Target, a LysR family transcriptional regulator from Actinomycetes: MPDPPSAADLDLRLVRYFTVVAAHQRFGRAAEELHLTQPSLSRQIRRLERQLGARLLDRTPQGSRLTGAGEAFLPRARELLRAAAQATTEARAAARPRRIVVGWTSGLFVTPAVRQLRRRHPDCEVSTQHLDWRQCREALLDRRVDAVVSRLPWPPRAWP

Starting design, a 63-residue minibinder: GKIRYRDVSSYRAPFEDPDADYIIILLADSSEGTVRFFEELARFFPDADVEIIFYDDNGDDDQ

Modelled complex:
Amino acid sequence: MPDPPSAADLDLRLVRYFTVVAAHQRFGRAAEELHLTQPSLSRQIRRLERQLGARLLDRTPQGSRLTGAGEAFLPRARELLRAAAQATTEARAAARPRRIVVGWTSGLFVTPAVRQLRRRHPDCEVSTQHLDWRQCREALLDRRVDAVVSRLPWPPRAWP
Amino acid sequence: GKIRYRDVSSYRAPFEDPDADYIIILLADSSEGTVRFFEELARFFPDADVEIIFYDDNGDDDQ
């Protein structure tokens, strides 16, 4: 009896391919999105199935359908991909900052603080960016600034 | 003043005292280096109440 595959043996690239096929329910459309040929994508899915020891998809002339194992695996596959993305983000965020962008809004003058912080952190590029309150959420989500510093009160509906 | 820490989902604006000096610092991530940097920035406003708010939108699986 072969040993069951371990979580360390799953190839996340293959897991992602499976989720794309599942979303399209058609190998051809999934292959187009992934910039692969349909035979190549099919081979990669079979490789994942061998790693898991289970068929995940039933191939039909009109497309593909999830098997029971595929239905069970799909939500876990999505969780794995999200966790990998989060782990990457957390690892990059934990690295010592080499550049910090301070967003600030009217009503708070940050220049003296920034000058002192530059002296205390000589290996860090510290810059400022003036933001209108309407820009702050988008600037944070787009990572154009590392923080927004503001004096209250703010307009109440500018933020969630 | 003091420094308080909150998640953006639990933040409530402190408008009860209109004479109080309130400063918020919204962080794009909660990395230790970034948090420490902005704690240092907050100390330049010792007379203000400072709230550090974690606006981390990166893949929280607690949906």

The site combines an exposed strand edge with a hydrophobic patch. In the starting design, the binder's second strand pairs with the target's backbone at Val148, Ser150 and Leu152, while its first helix covers target Ile100, Val102, Ala113, Leu117 and Val149. Target Leu140 and Leu141 offer further nonpolar surface, and Arg120, Arg137, Arg143 and Arg151 add positive charge.

The structures and outcomes described here are predictions from a structural model, plausible but not verified by experiment. Each step applies substitutions to the parent sequence, meaning the best binder so far, and is compared with it. Residues numbered up to 63 are the binder's, and those with higher numbers are the target's.

Step 1, E32P+F44L+A48D, ranks better than the starting design. Binder Phe44 rests on target Ala113 and Gln116, and Leu44 keeps both contacts while also reaching Leu117. Ala48 has no lasting partner, whereas Asp48 forms a salt bridge with target Arg151. Position 32 stays off the interface. A closer helix fit and the new charge pair could each contribute, but neither is isolated. All three substitutions enter the parent sequence.

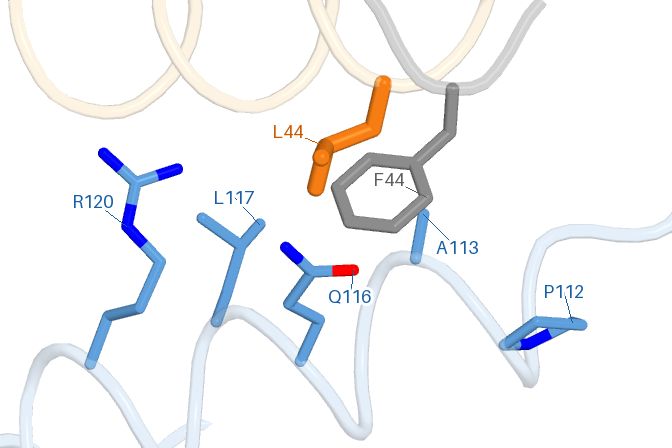
F44L beside target Ala113, Gln116 and Leu117, with the old side chain in gray, the new one in orange and target residues in blue. These views use one predicted model apiece and draw its polar contacts as dashes; the text goes by what most predictions agree on, which may be fewer bonds.

Step 2 makes L26D+F45Y and ranks far worse. Binder Leu26 nestles among target Leu140, Val148 and Trp159, but Asp26 retains only the backbone hydrogen bond to Val148. Tyr45 preserves the contacts of Phe45 and adds a hydrogen bond to the backbone of target Phe109. The likelier cause is therefore the aspartate, whose charge is costly to place in nonpolar surroundings. The parent sequence is unchanged.

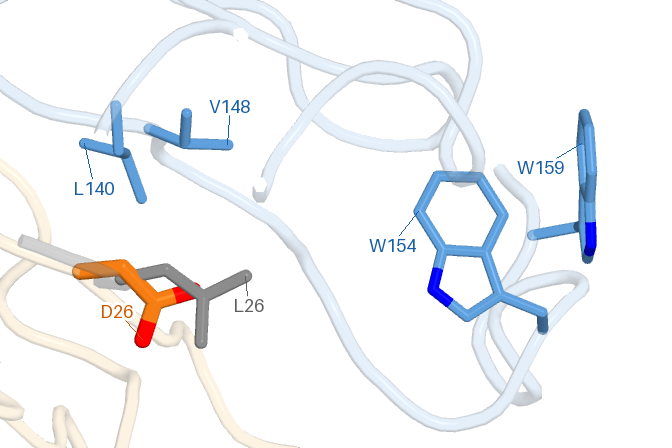
L26D with target Leu140, Val148, Trp154 and Trp159.

In step 3, L41F+F45Y outperforms the parent sequence in silico. Binder Leu41 touches target Leu117 and Val149, and the larger Phe41 extends to Val110 and Ala113 as well, probably filling the patch more completely. Tyr45 gives up Leu108, stays on Ala113 and hydrogen bonds to the Phe109 backbone. Their separate contributions are unknown, and both are carried forward.

The strand pairing also moves by one residue. Binder Asp21, Ile23 and Ile25 now make the backbone bonds that belonged to Tyr22, Ile24 and Leu26, and Tyr22 lies against target Leu108 and Val149.

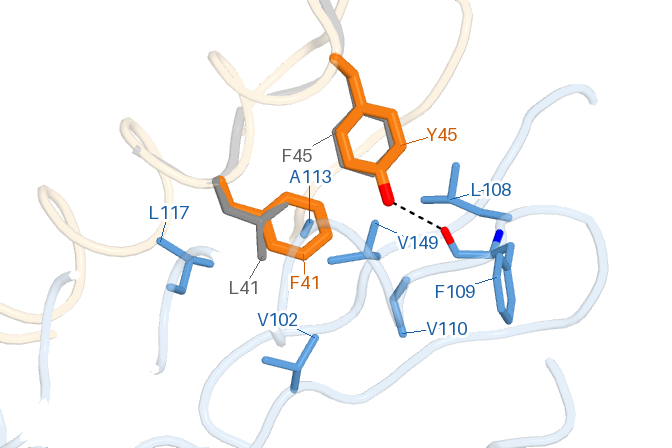
L41F+F45Y with target Phe109, Val110, Ala113, Leu117 and Val149.

Step 4 introduces D19P+L26I+Y55W, which ranks worse and is not kept. Binder Leu26 now only grazes the target, while Ile26 engages Leu140, Trp159 and the Val148 backbone as the pose shifts toward the original strand pairing. Trp55 covers more surface than Tyr55 but loses its hydrogen bond to target Arg137, and position 19 makes no lasting contact. The local gains may be outweighed by contacts lost from binder Tyr11 and Phe15.

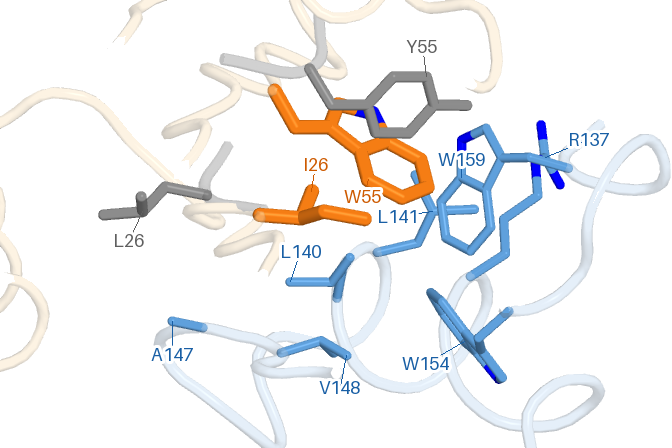
L26I+Y55W with target Arg137, Leu140, Leu141, Val148 and Trp159.

With S30F+G33V+F37L, step 5 underperforms in silico and is dropped. Binder Phe37 spans target Ile100, Leu117, His121 and Val126, and the smaller Leu37 no longer reaches Val126. Val33 settles against target Pro97, but Phe30 finds no stable partner, and the pose moves. Losing the ring at 37 may leave this part of the patch underfilled.

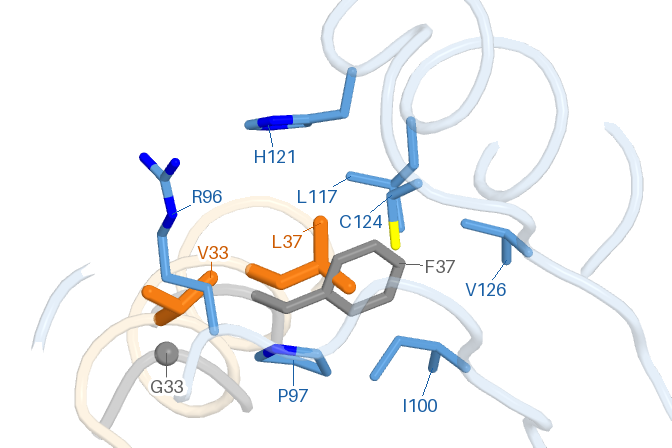
G33V+F37L with target Pro97, Ile100, Leu117, His121 and Val126.

Step 6, Y11D+G33I+T34L, ranks about level with the parent sequence, which stays. Asp11 loses the contacts of binder Tyr11 with target Cys136 and Arg137. Leu34 keeps the threonine's contact with target Ile100 and adds Asp146, while Ile33 holds on to nothing. Binder Ala13 and Pro14 pick up target Trp159, so gains and losses may cancel.

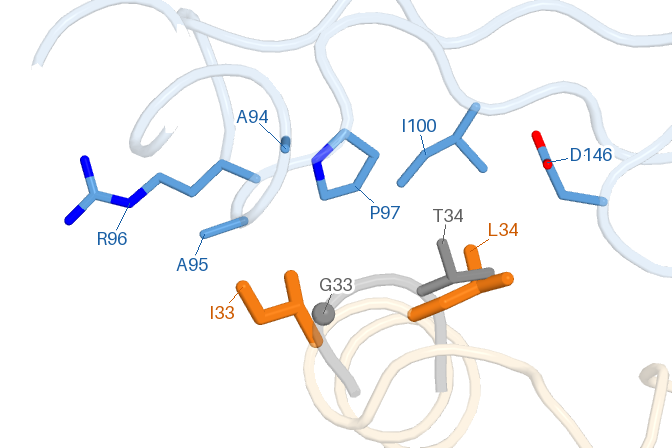
G33I+T34L with target Ala95, Pro97, Ile100 and Asp146.

Step 7 tests P18V+Y22A, and the design ranks worse. Val18 touches target Leu152 just as the proline does. Ala22, however, loses the tyrosine's contacts with target Leu108 and Val149 and takes over the backbone bond to Leu152 from binder Asp21. This suggests that the ring helps hold the strand in the register adopted in step 3. Neither substitution is retained.

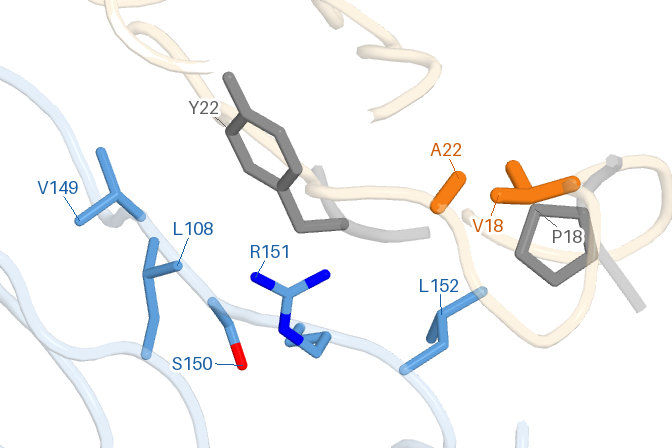
P18V+Y22A with target Leu108, Val149 and Leu152.

For A13E+Y55W in step 8, the ranking is essentially unchanged. Binder Tyr55 hydrogen bonds to target Arg137 and touches Leu141, whereas Trp55 lies against both and against Leu140. The salt bridge from binder Asp57 to Arg137 disappears, and position 13 stays out of contact. Broader packing appears to trade evenly with the polar bonds, and the parent sequence stands.

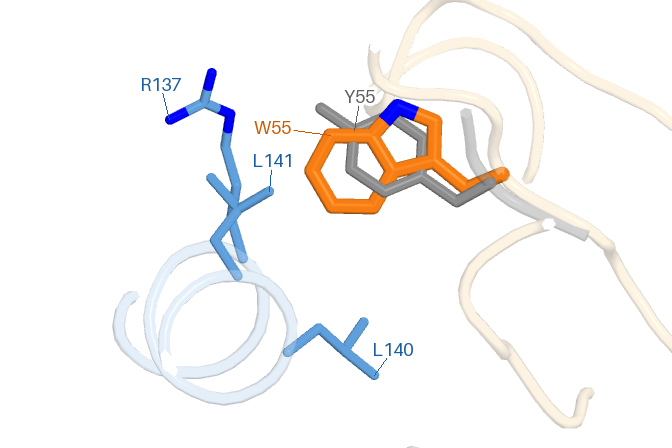
Y55W with target Arg137, Leu140 and Leu141.

Step 9 makes D29N+Q63N and ranks about the same, so it is not adopted. Neutralizing binder Asp29 reduces its salt bridge with target Arg143 to a glancing contact, and neither residue at 63 engages the target. That salt bridge seems to add little, as is common for charge pairs that compete with water.

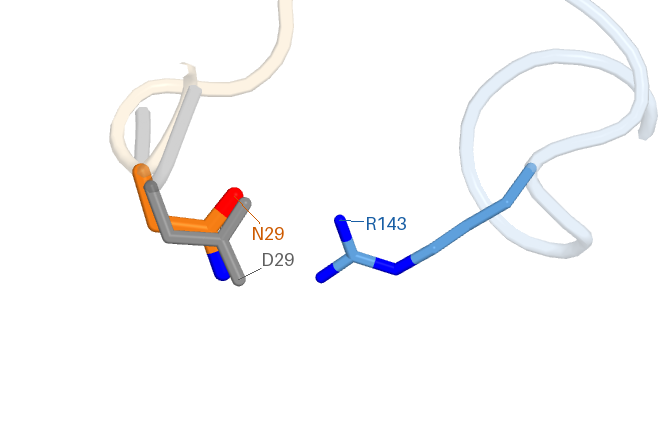
D29N with target Arg143.

In step 10, A20D+Y22A underperforms in silico and is discarded. Position 20 only brushes the target as either alanine or aspartate. Ala22 again forfeits target Leu108 and Val149, and the pose shifts, returning the strand to its original pairing. Two poorer designs now share Y22A, which strengthens the case for the tyrosine without isolating it.

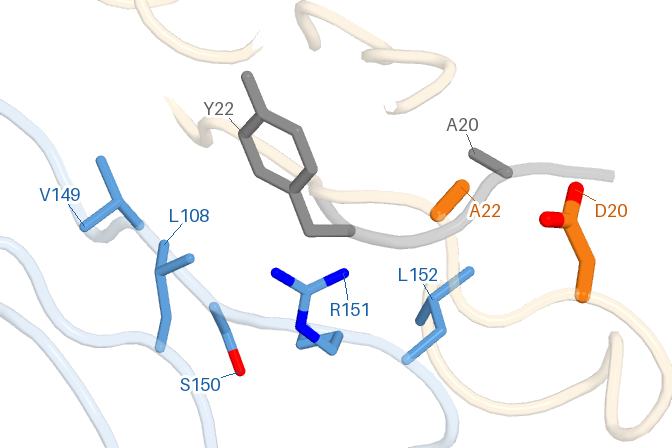
A20D+Y22A with target Leu108, Val149, Arg151 and Leu152.

Step 11, F15Y+F41G+D48G, ranks far worse and leaves the parent sequence in place. Where binder Phe41 contacts target Val110, Ala113, Leu117 and Val149, glycine only skims Leu117. Gly48 loses the salt bridge to target Arg151, while Tyr15 stays on Trp154 as Phe15 does. An emptied hydrophobic pocket is the most plausible cause, perhaps compounded by glycine's poor helix propensity and the missing charge pair.

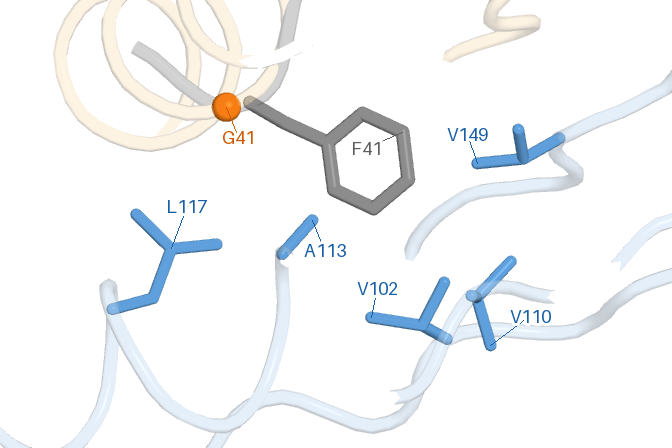
F41G with target Val110, Ala113, Leu117 and Val149.

Step 12 combines I23V+L27V+Y45T and underperforms in silico by a wide margin. Val23 exchanges the isoleucine's contacts with target Ser150 and Leu152 for one with Leu108. Val27 loses the leucine's hold on target Leu140 and Arg143, and Thr45 lacks the bond to Phe109 and scarcely reaches Ala113. The pose shifts too. Three interface side chains shrink at once, so no single one can be blamed, and none of the changes is kept.

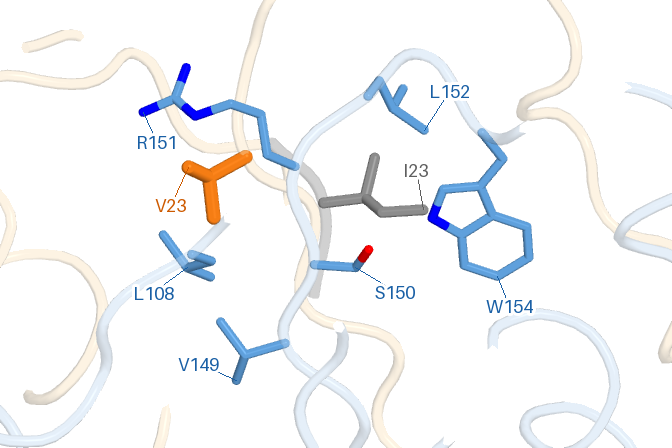
I23V with target Leu108, Ser150 and Leu152.

With F15K+T34S, step 13 ranks worse and is set aside. Binder Phe15 sits against target Trp154, whereas Lys15 hydrogen bonds to the Trp159 backbone in a shifted pose. Ser34 lacks the threonine's methyl group and loses target Ile100. Both substitutions remove nonpolar contact, which the new hydrogen bond apparently does not replace.

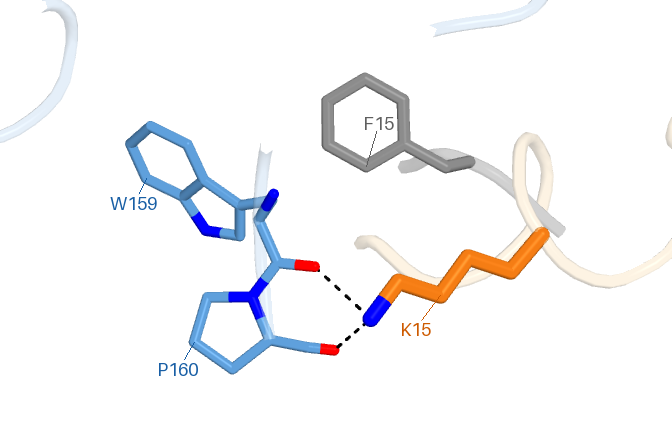
F15K with target Trp159 and Pro160, the old binder overlaid on the new pose.

Step 14 introduces Y22R+F37I+Y45F, which ranks worse than the parent sequence and does not replace it. Arg22 leaves target Leu108 and Val149 for Leu152 as the pose shifts. Alanine slips similarly, suggesting that position 22 needs nonpolar bulk and that length alone does not serve. Ile37 gains target Pro97 but, like leucine, misses Val126. Phe45 loses the bond to Phe109 and regains Leu108.

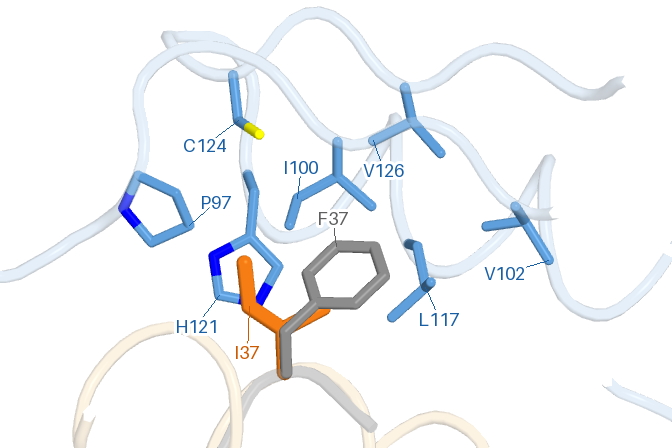
F37I with target Pro97, Ile100, Leu117, His121 and Val126.

In step 15, Y11F+L44S+Y45F ranks roughly on a par with the parent sequence, which is retained. Phe11 keeps the tyrosine's contacts and adds target Leu140 and Trp154. Ser44 loses target Leu117 but hydrogen bonds to Gln116, and Phe45 remains on Ala113 without the bond to Phe109. The Tyr45 hydroxyl thus looks dispensable here, although gains around position 11 could mask a cost.

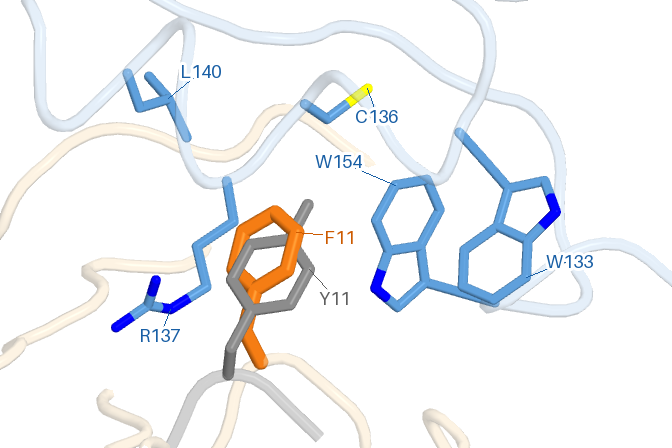
Y11F with target Cys136, Arg137, Leu140 and Trp154.

Step 16, D21Q+F38W+E40D, underperforms in silico and is not carried forward. All three positions keep their target partners: Leu152 for Gln21, His121 for Asp40, and Ile100, Val102, Asp146 and Ala147 for Trp38. These contacts do not explain the result. Nearby, binder Thr34 loses Ile100 and Phe41 loses Val110, so the bulkier tryptophan may disturb how the helix sits.

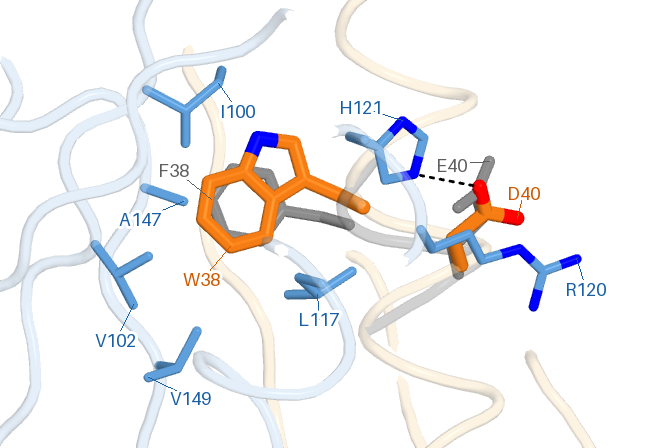
F38W+E40D with target Ile100, Val102, Arg120, His121 and Ala147.

Step 17 makes L27I+S30A+E40R and ranks worse, so the parent sequence stays. Like binder Glu40, Arg40 hydrogen bonds to target His121, but it brings positive charge close to Arg96 and Arg120. Ile27, like valine earlier, loses target Leu140 and Arg143, while Ala30 gives up only a faint contact with Asp146. Charge repulsion and a poor fit of beta-branched side chains at 27 may both contribute, and the pose shifts.

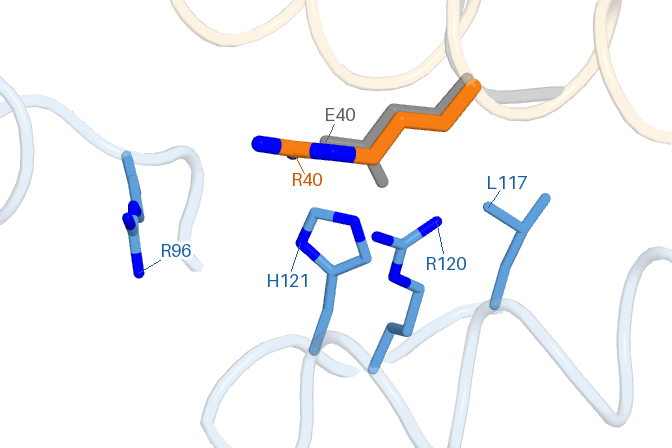
E40R with target Arg96, Leu117, Arg120 and His121.

The best design overall comes from step 3 and carries E32P+L41F+F44L+F45Y+A48D. It ranks far better than the starting design, and its interface is predicted with confidence.

Final sequence: GKIRYRDVSSYRAPFEDPDADYIIILLADSSPGTVRFFEEFARLYPDDDVEIIFYDDNGDDDQ

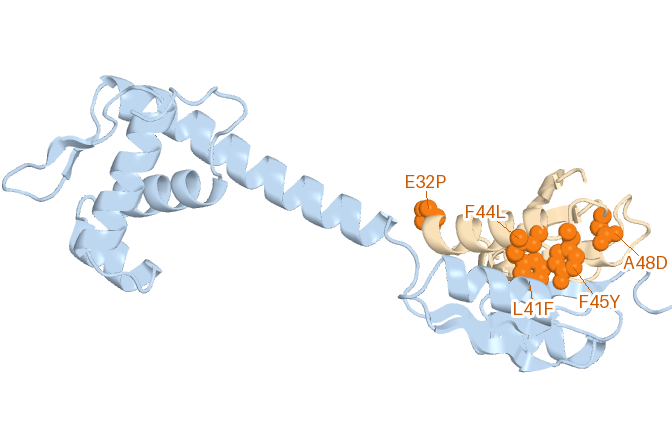
The whole final complex, with the target in pale blue, the binder in pale orange and side chains that differ from the start as orange spheres.

Against this target, the predictions favor a binder that pairs a strand with the exposed edge and covers the neighboring patch with aromatic side chains. Binder positions 21, 23 and 25 supply backbone bonds to target Leu152, Ser150 and Val148, supported by tyrosine at 22, isoleucine at 23 and leucine at 27. Every later design that slides back toward the starting register ranks worse. On the helix, the preferred residues are phenylalanines at 37, 38 and 41, followed by leucine at 44 and an aromatic ring at 45 in the adjoining loop.

Around this core, the predictions favor a ring at binder position 15 against target Trp154, glutamate at 40 beside His121 and aspartate at 48 facing Arg151. Positions 11, 29 and 55 appear more tolerant. They disfavor shrinking the nonpolar contact residues, placing a charge on the hydrophobic surface and adding positive charge beside the target's arginines. Because the substitutions come in groups, each single-position preference remains an inference.